Designing a minibinder against a Uspa domain protein

The target is a Uspa domain protein from Bacillales.

Target sequence: MFSKVLVAYDGSDLAKKALQMAMKLSQENPDLGVEIVHVYQIPTVAIGEGVYTPSAQAAMNYLENAQKVLAEAEELVAGTIKNFNVTLKEGNIARNLLDHANETGCDFILIGSRGLSGIKEYFLGSVSHNVVQKSNVPVLIVK

Starting binder: NEEEEVRRFRRLFYLFFPIVLKDDDDEDPDDYKVEFIESGGILTLILYDEDGNELFILVKKEQ

Co-folded model of the target and the binder:
Amino acid sequence: MFSKVLVAYDGSDLAKKALQMAMKLSQENPDLGVEIVHVYQIPTVAIGEGVYTPSAQAAMNYLENAQKVLAEAEELVAGTIKNFNVTLKEGNIARNLLDHANETGCDFILIGSRGLSGIKEYFLGSVSHNVVQKSNVPVLIVK
Amino acid sequence: NEEEEVRRFRRLFYLFFPIVLKDDDDEDPDDYKVEFIESGGILTLILYDEDGNELFILVKKEQ
Repeated sequence: MFSKVLVAYDGSDLAKKALQMAMKLSQENPDLGVEIVHVYQIPTVAIGEGVYTPSAQAAMNYLENAQKVLAEAEELVAGTIKNFNVTLKEGNIARNLLDHANETGCDFILIGSRGLSGIKEYFLGSVSHNVVQKSNVPVLIVK
Repeated sequence: NEEEEVRRFRRLFYLFFPIVLKDDDDEDPDDYKVEFIESGGILTLILYDEDGNELFILVKKEQ
């Protein structure tokens, strides 16, 4: 049925539940491909009259932290998921998730959310809301 | 057509249902609540446990 799933992972408890769901799916279908994606952001700040990006050292710190988050996901699934890739992206989270899903041929998306309900979808977290609104594939939201 | 699209969507839900049940060796089908919502061009299925907690939510935009 499904051939490839995208799992959004940010290290949160909800993201870990989403990853555990992907692990269970992989046990039921070992040929399932799992695309584990972490998208991190390097914040900009207003200082004086300008908008500034962080220093090179600060940007490296964000990257190093993001690499640790992705390594955690890989460690959690190693030995359970037969076919997986881990990918680190930087920038707009929903856009990167959607673009990666399309580029790799994912046929559904796994994502965690806080307080999410189908009835109350207007109260979704911003990432899950944008993914649901713009996805061409089904989205499974883990609570 | 819309009926066929809804039927496919409900079928997708049943693919995930056994995964939820895998860790529960004593279950009564009447203990689960399933809510289907079709609103604003979005299909939503919600699985609840017997205490009313949402277990998972499947969402698909209608084409």

Every structure and outcome here is a computational prediction, not a measurement.

1. The binder's Leu12, in the first helix, rests against target Phe2 and Pro138. After Leu12 to Glu, how well does this binder bind? Less well, the prediction says. The mutant cannot be placed reliably on the target, probably because a charge suits this nonpolar patch poorly. The starting design remains the parent sequence.

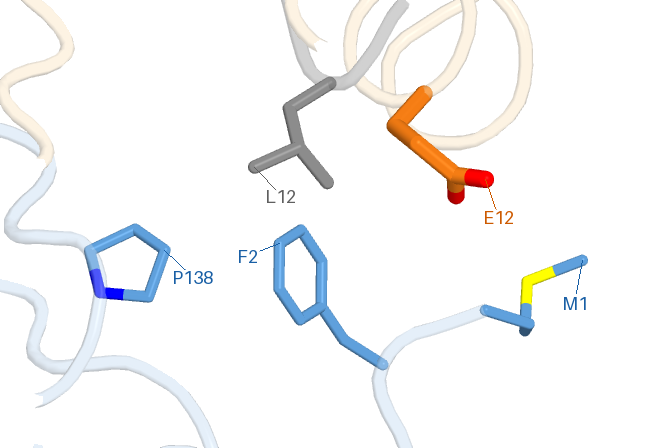
Leu12 to Glu beside target Met1, Phe2 and Pro138, with the old side chain gray, the new one orange and target residues blue. In every panel, a dashed line is a polar contact in that particular model; the text counts only contacts that most of the models share.

2. Further along the helix, Asp23 forms a salt bridge with target Lys24. What does Asp23 to Lys do to the interaction? Nothing notable is predicted. The new lysine finds no lasting partner, which suggests that the bridge contributes little. We keep Asp23.

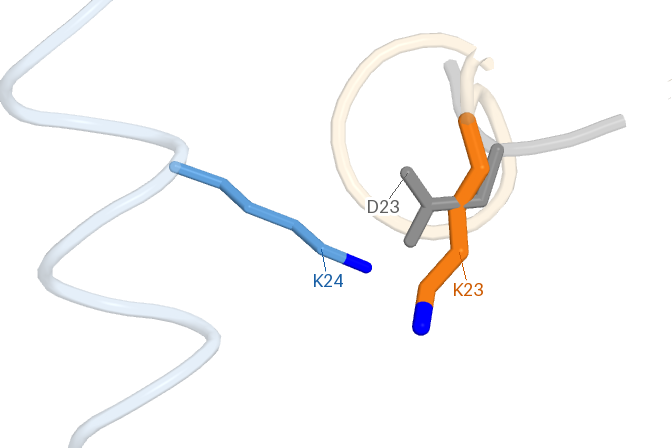
Asp23 to Lys, shown with target Lys24.

3. In the binder's third strand, Ile57 hydrogen-bonds backbone to backbone with target Ile141 and touches target Lys143. How would Ile57 to Tyr change engagement? It weakens the modelled engagement, leaving no dependable bound arrangement. The bulky ring may disturb the strand pairing, and Ile57 stays.

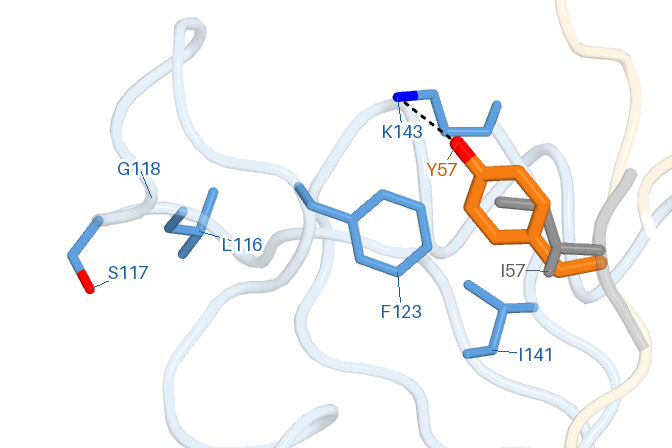
Ile57 to Tyr among target Leu116, Phe123, Ile141 and Lys143.

4. On the helix, Leu15 touches target Met1, and Val20 touches target Met21. What happens when the binder carries Leu15 to Tyr and Val20 to Leu? Predicted binding improves, and this mutant becomes the parent sequence. Tyr15 reaches target Phe2 as well as Met1, while Leu20 keeps Met21 and adds a backbone hydrogen bond to target Lys24. Binder Phe56 also meets Met21, although Phe16 loses target Leu140 and Asp23 loses its salt bridge. The larger side chains may cover the nonpolar surface better, but neither can be credited alone.

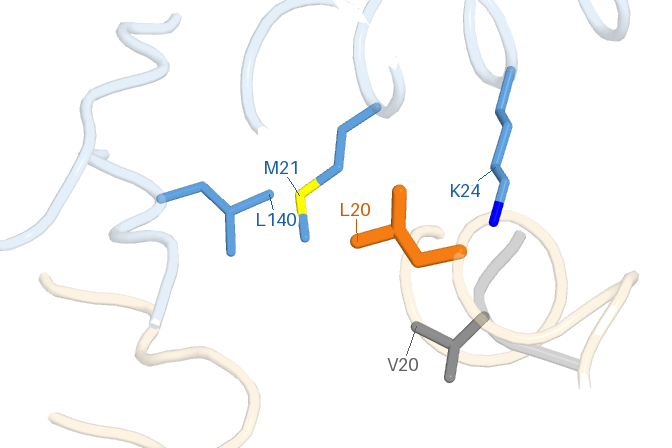
Val20 to Leu beside target Met21, Lys24 and Leu140.

5. Binder Ile19 lies against target Lys24, Leu25 and Glu28, next to Leu20 on target Met21. How does a mutant with Ile19 to Asp and Leu20 to Asp compare with the parent sequence? Its computed affinity falls far short, and we discard it. No convincing complex emerges, plausibly because short, charged side chains give up hydrophobic contact and are costly to bury.

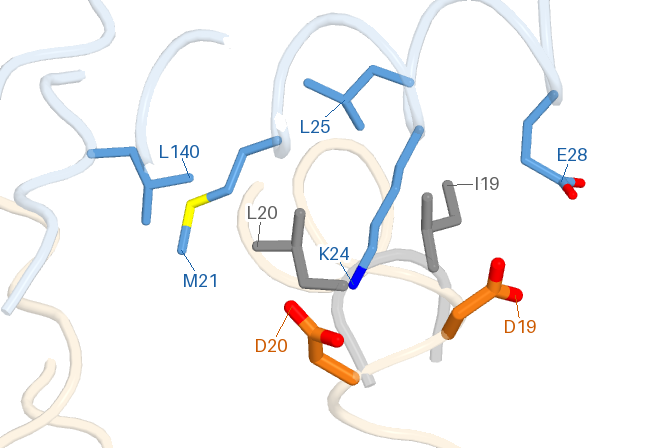
Ile19 to Asp and Leu20 to Asp, laid onto the parent's pose near target Met21, Lys24, Leu25 and Glu28.

6. Tyr15 covers target Met1 and Phe2, Leu20 meets target Met21 and Lys24, and the third strand's Lys61 grazes target Gln133 through Asn136. After Tyr15 to Val, Leu20 to Gln and Lys61 to Asn, how well does the binder bind? Far less well, by prediction, so none is kept. Its position on the target becomes uncertain. Lost nonpolar contact along the helix is a likely cause, though the substitutions cannot be separated.

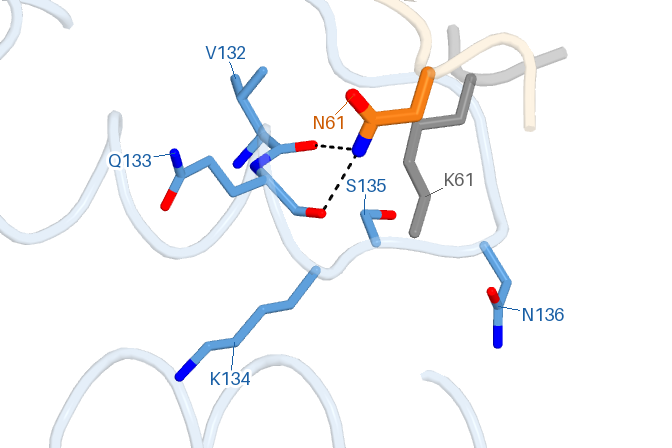
Lys61 to Asn beside target Val132 through Asn136.

7. Leu58, in the third strand, sits against target Leu140. What does Leu58 to Val do to the interaction? The predicted interaction holds. Valine still reaches Leu140, binder Phe16 regains it, and Leu20 settles against target Lys24. A smaller hydrophobic residue seems sufficient, but the parent sequence keeps Leu58.

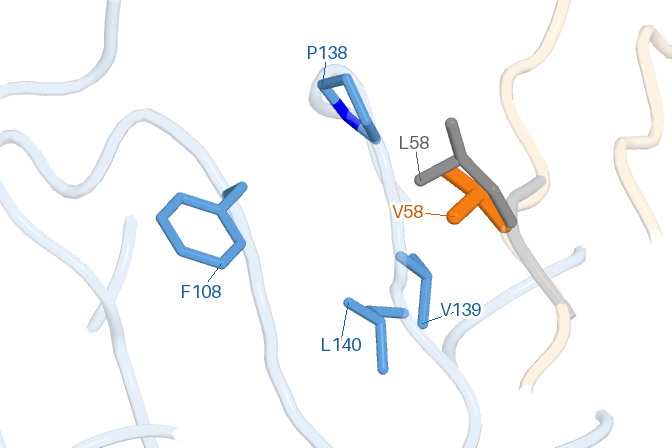
Leu58 to Val near target Phe108, Pro138, Val139 and Leu140.

8. Glu54, in a binder loop, touches target Phe123 and forms a salt bridge with target Lys143, while Lys61 only skims the target. How would Glu54 to Gln with Lys61 to Leu change engagement? Computed engagement is about the same, and neither is adopted. Gln54 hydrogen-bonds to Lys143, Leu61 leans on target Lys134, and Phe16 regains target Leu140. These contacts may offset the lost charge pair.

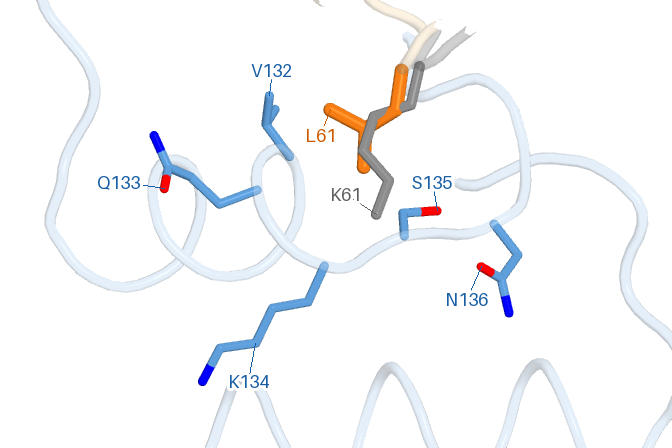
Lys61 to Leu beside target Val132 through Asn136.

9. Pro18 sits in the binder's helix without steadily touching the target. What happens to binding with Pro18 to Arg? It is predicted to improve, and Arg18 joins the parent sequence. The arginine forms a salt bridge with target Glu28. Phe16 regains target Leu140 and Leu20 rests against target Lys24, while Phe56 leaves target Met21. The new charge pair may help, as may removing a proline from a helix.

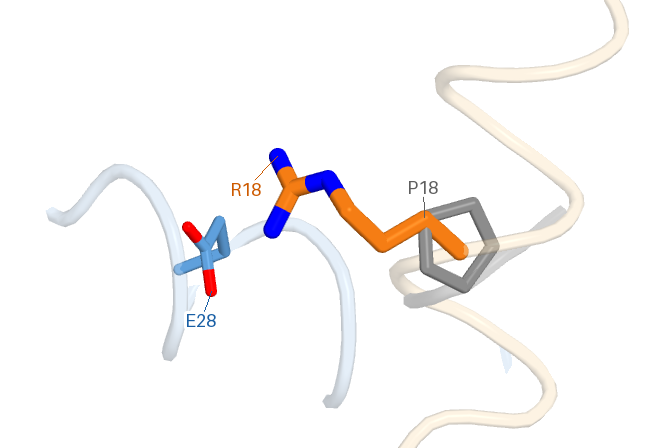
Pro18 to Arg, shown with target Glu28.

10. Val59, in the third strand, touches target Val132 and pairs its backbone with target Val139. How does the Val59 to Thr mutant compare with the parent sequence? It comes out ahead in predicted affinity and is carried forward. Threonine preserves those contacts, and binder Ile42 now meets target Val132 and Gln133. Its similar branched shape probably maintains the strand, though its own contacts do not explain the gain.

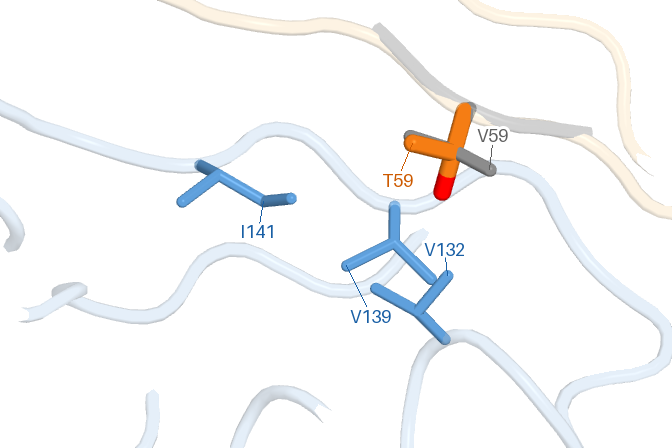
Val59 to Thr near target Val132, Val139 and Ile141.

11. Glu38, in the binder's first strand, has no regular partner on the target. After Glu38 to Asn, how well does the binder bind? About as well as before, we expect. Asparagine finds no partner either, which probably explains the indifference, and Glu38 stays.

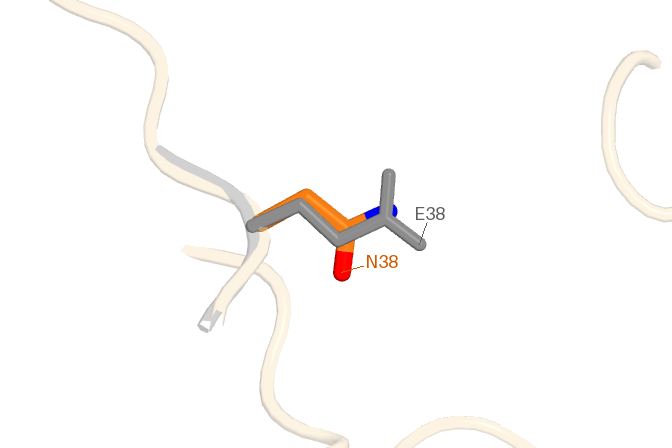
Glu38 to Asn, with no target residue close enough to draw.

12. The helix's Phe16 nestles among target Phe2, Leu25, Phe108 and Leu140, and Lys22 forms a salt bridge with target Glu28. The third strand's Leu55 brushes target Met21 and Lys143. What do Phe16 to Leu, Lys22 to Leu and Leu55 to Val do to the interaction? Together they tighten the modelled interaction and enter the parent sequence. Leu16 keeps the same partners, Leu22 lets go of the target, and Val55 hydrogen-bonds backbone to backbone with Lys143. Elsewhere, Leu12 gains target Met1, Ile42 loses target Val132, and Asp23 approaches the similarly charged Glu28. Longer strand pairing could explain the gain, but no substitution is tested alone.

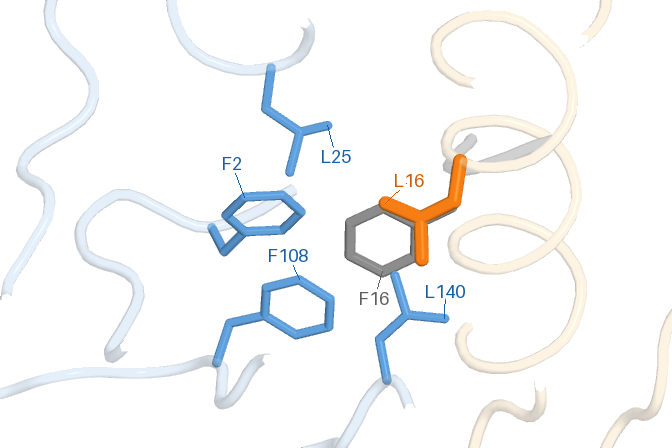
Phe16 to Leu among target Phe2, Leu25, Phe108 and Leu140.

13. Arg8, early in the binder's helix, makes no persistent target contact. How would Arg8 to Glu change engagement? Predicted engagement is essentially unchanged, so Arg8 remains. Glu8 also lacks a partner, and a salt bridge that appears between binder Asp24 and target Lys24 seems to add little.

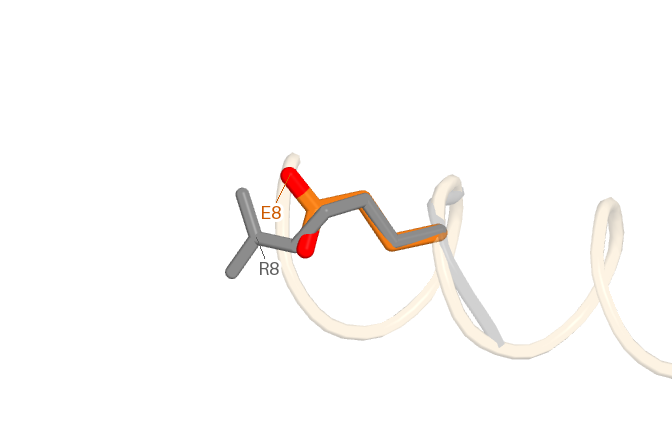
Arg8 to Glu, with no target residue within drawing range.

14. Asn1, at the binder's tip, has no stable hold on the target. What happens to binding with Asn1 to Ser? It is computed to stay level. Serine is equally uninvolved, presumably lying outside the interface, and we keep Asn1.

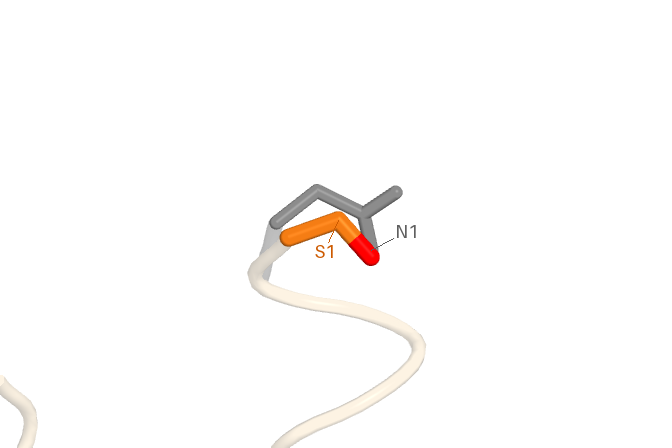
Asn1 to Ser, with no target residue near enough to show.

15. Binder Asp23 now sits near the negative charge of target Glu28. How does the Asp23 to Asn mutant compare with the parent sequence? Their predicted affinities match closely, and Asp23 stays. Asparagine makes only glancing contact with Glu28, and the level result suggests that any repulsion is mild.

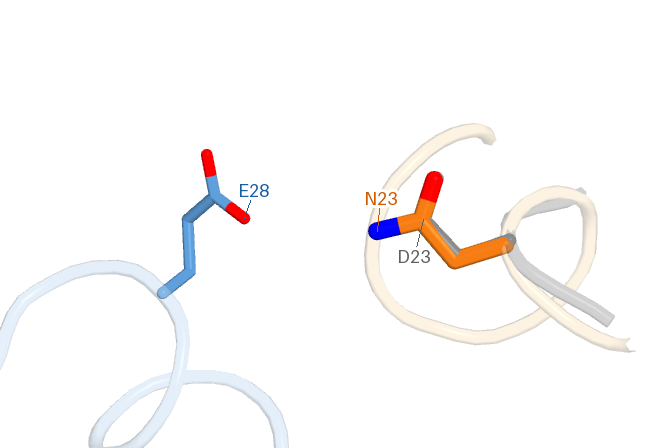
Asp23 to Asn beside target Glu28.

16. The binder's helical Arg8 and loop residues Glu27 and Pro29 all lack consistent target contacts. After Arg8 to Glu, Glu27 to Val and Pro29 to Glu, how well does it bind? Much as before, by prediction, and the parent sequence stands. None of the replacements engages the target, which is probably why the altered charge matters little.

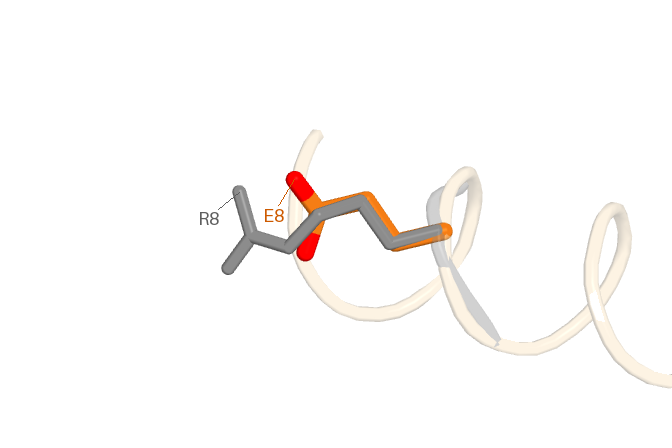
Arg8 to Glu in the combined mutant, with no target residue close enough to draw.

17. Neither Leu45, in the binder's second strand, nor Glu50, in a loop, keeps contact with the target. What do Leu45 to Ile and Glu50 to Lys do to the interaction? The computed interaction holds, likely because both replacements also stay out of the interface. Neither is retained.

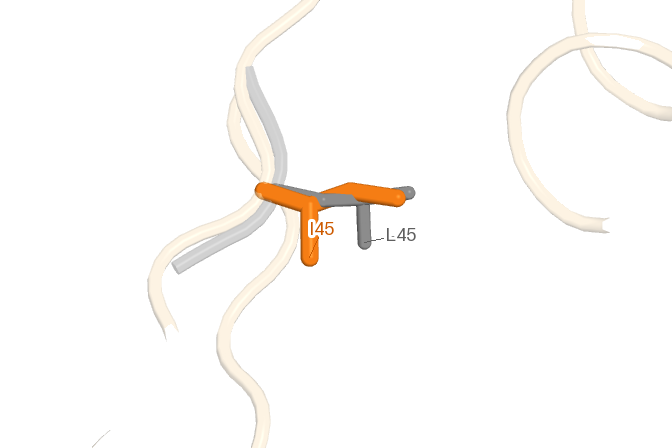
Leu45 to Ile, with no target residue near enough to show.

The best design is mutant 12, predicted to bind far better than the starting binder. It carries Leu15 to Tyr, Phe16 to Leu, Pro18 to Arg, Val20 to Leu, Lys22 to Leu, Leu55 to Val and Val59 to Thr.

Final binder: NEEEEVRRFRRLFYYLFRILLLDDDDEDPDDYKVEFIESGGILTLILYDEDGNEVFILTKKEQ

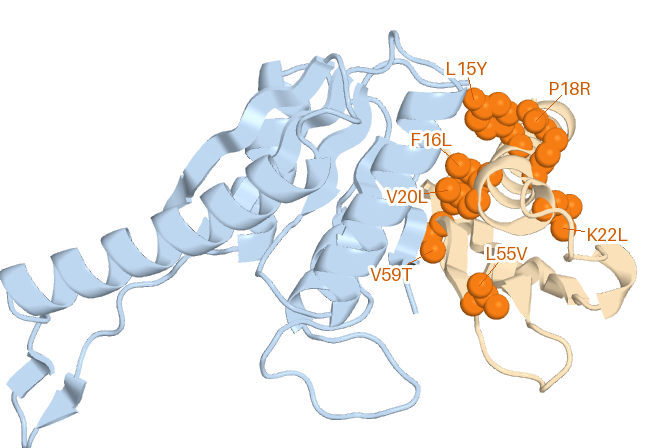
The final complex, with the target pale blue, the binder pale orange and side chains that differ from the start as orange spheres.

So what does this target want? The predictions favor a hydrophobic helix face, with binder Leu12, Tyr15, Leu16, Ile19 and Leu20 covering target Met1, Phe2, Met21, Leu25, Phe108, Pro138 and Leu140. Beside that face, they prefer arginine to proline at binder position 18, within reach of target Glu28.

They also favor a binder strand whose beta-branched Val55, Ile57 and Thr59 pair with the backbone of target Lys143, Ile141 and Val139, while nonpolar residues at positions 56 and 58 cover target Leu140. They discourage glutamate at binder position 12, paired aspartates at 19 and 20, tyrosine at 57, and the combination of smaller or polar replacements at 15, 20 and 61. Changing the charge at position 23, or altering the other noncontacting positions tried, brings little predicted benefit.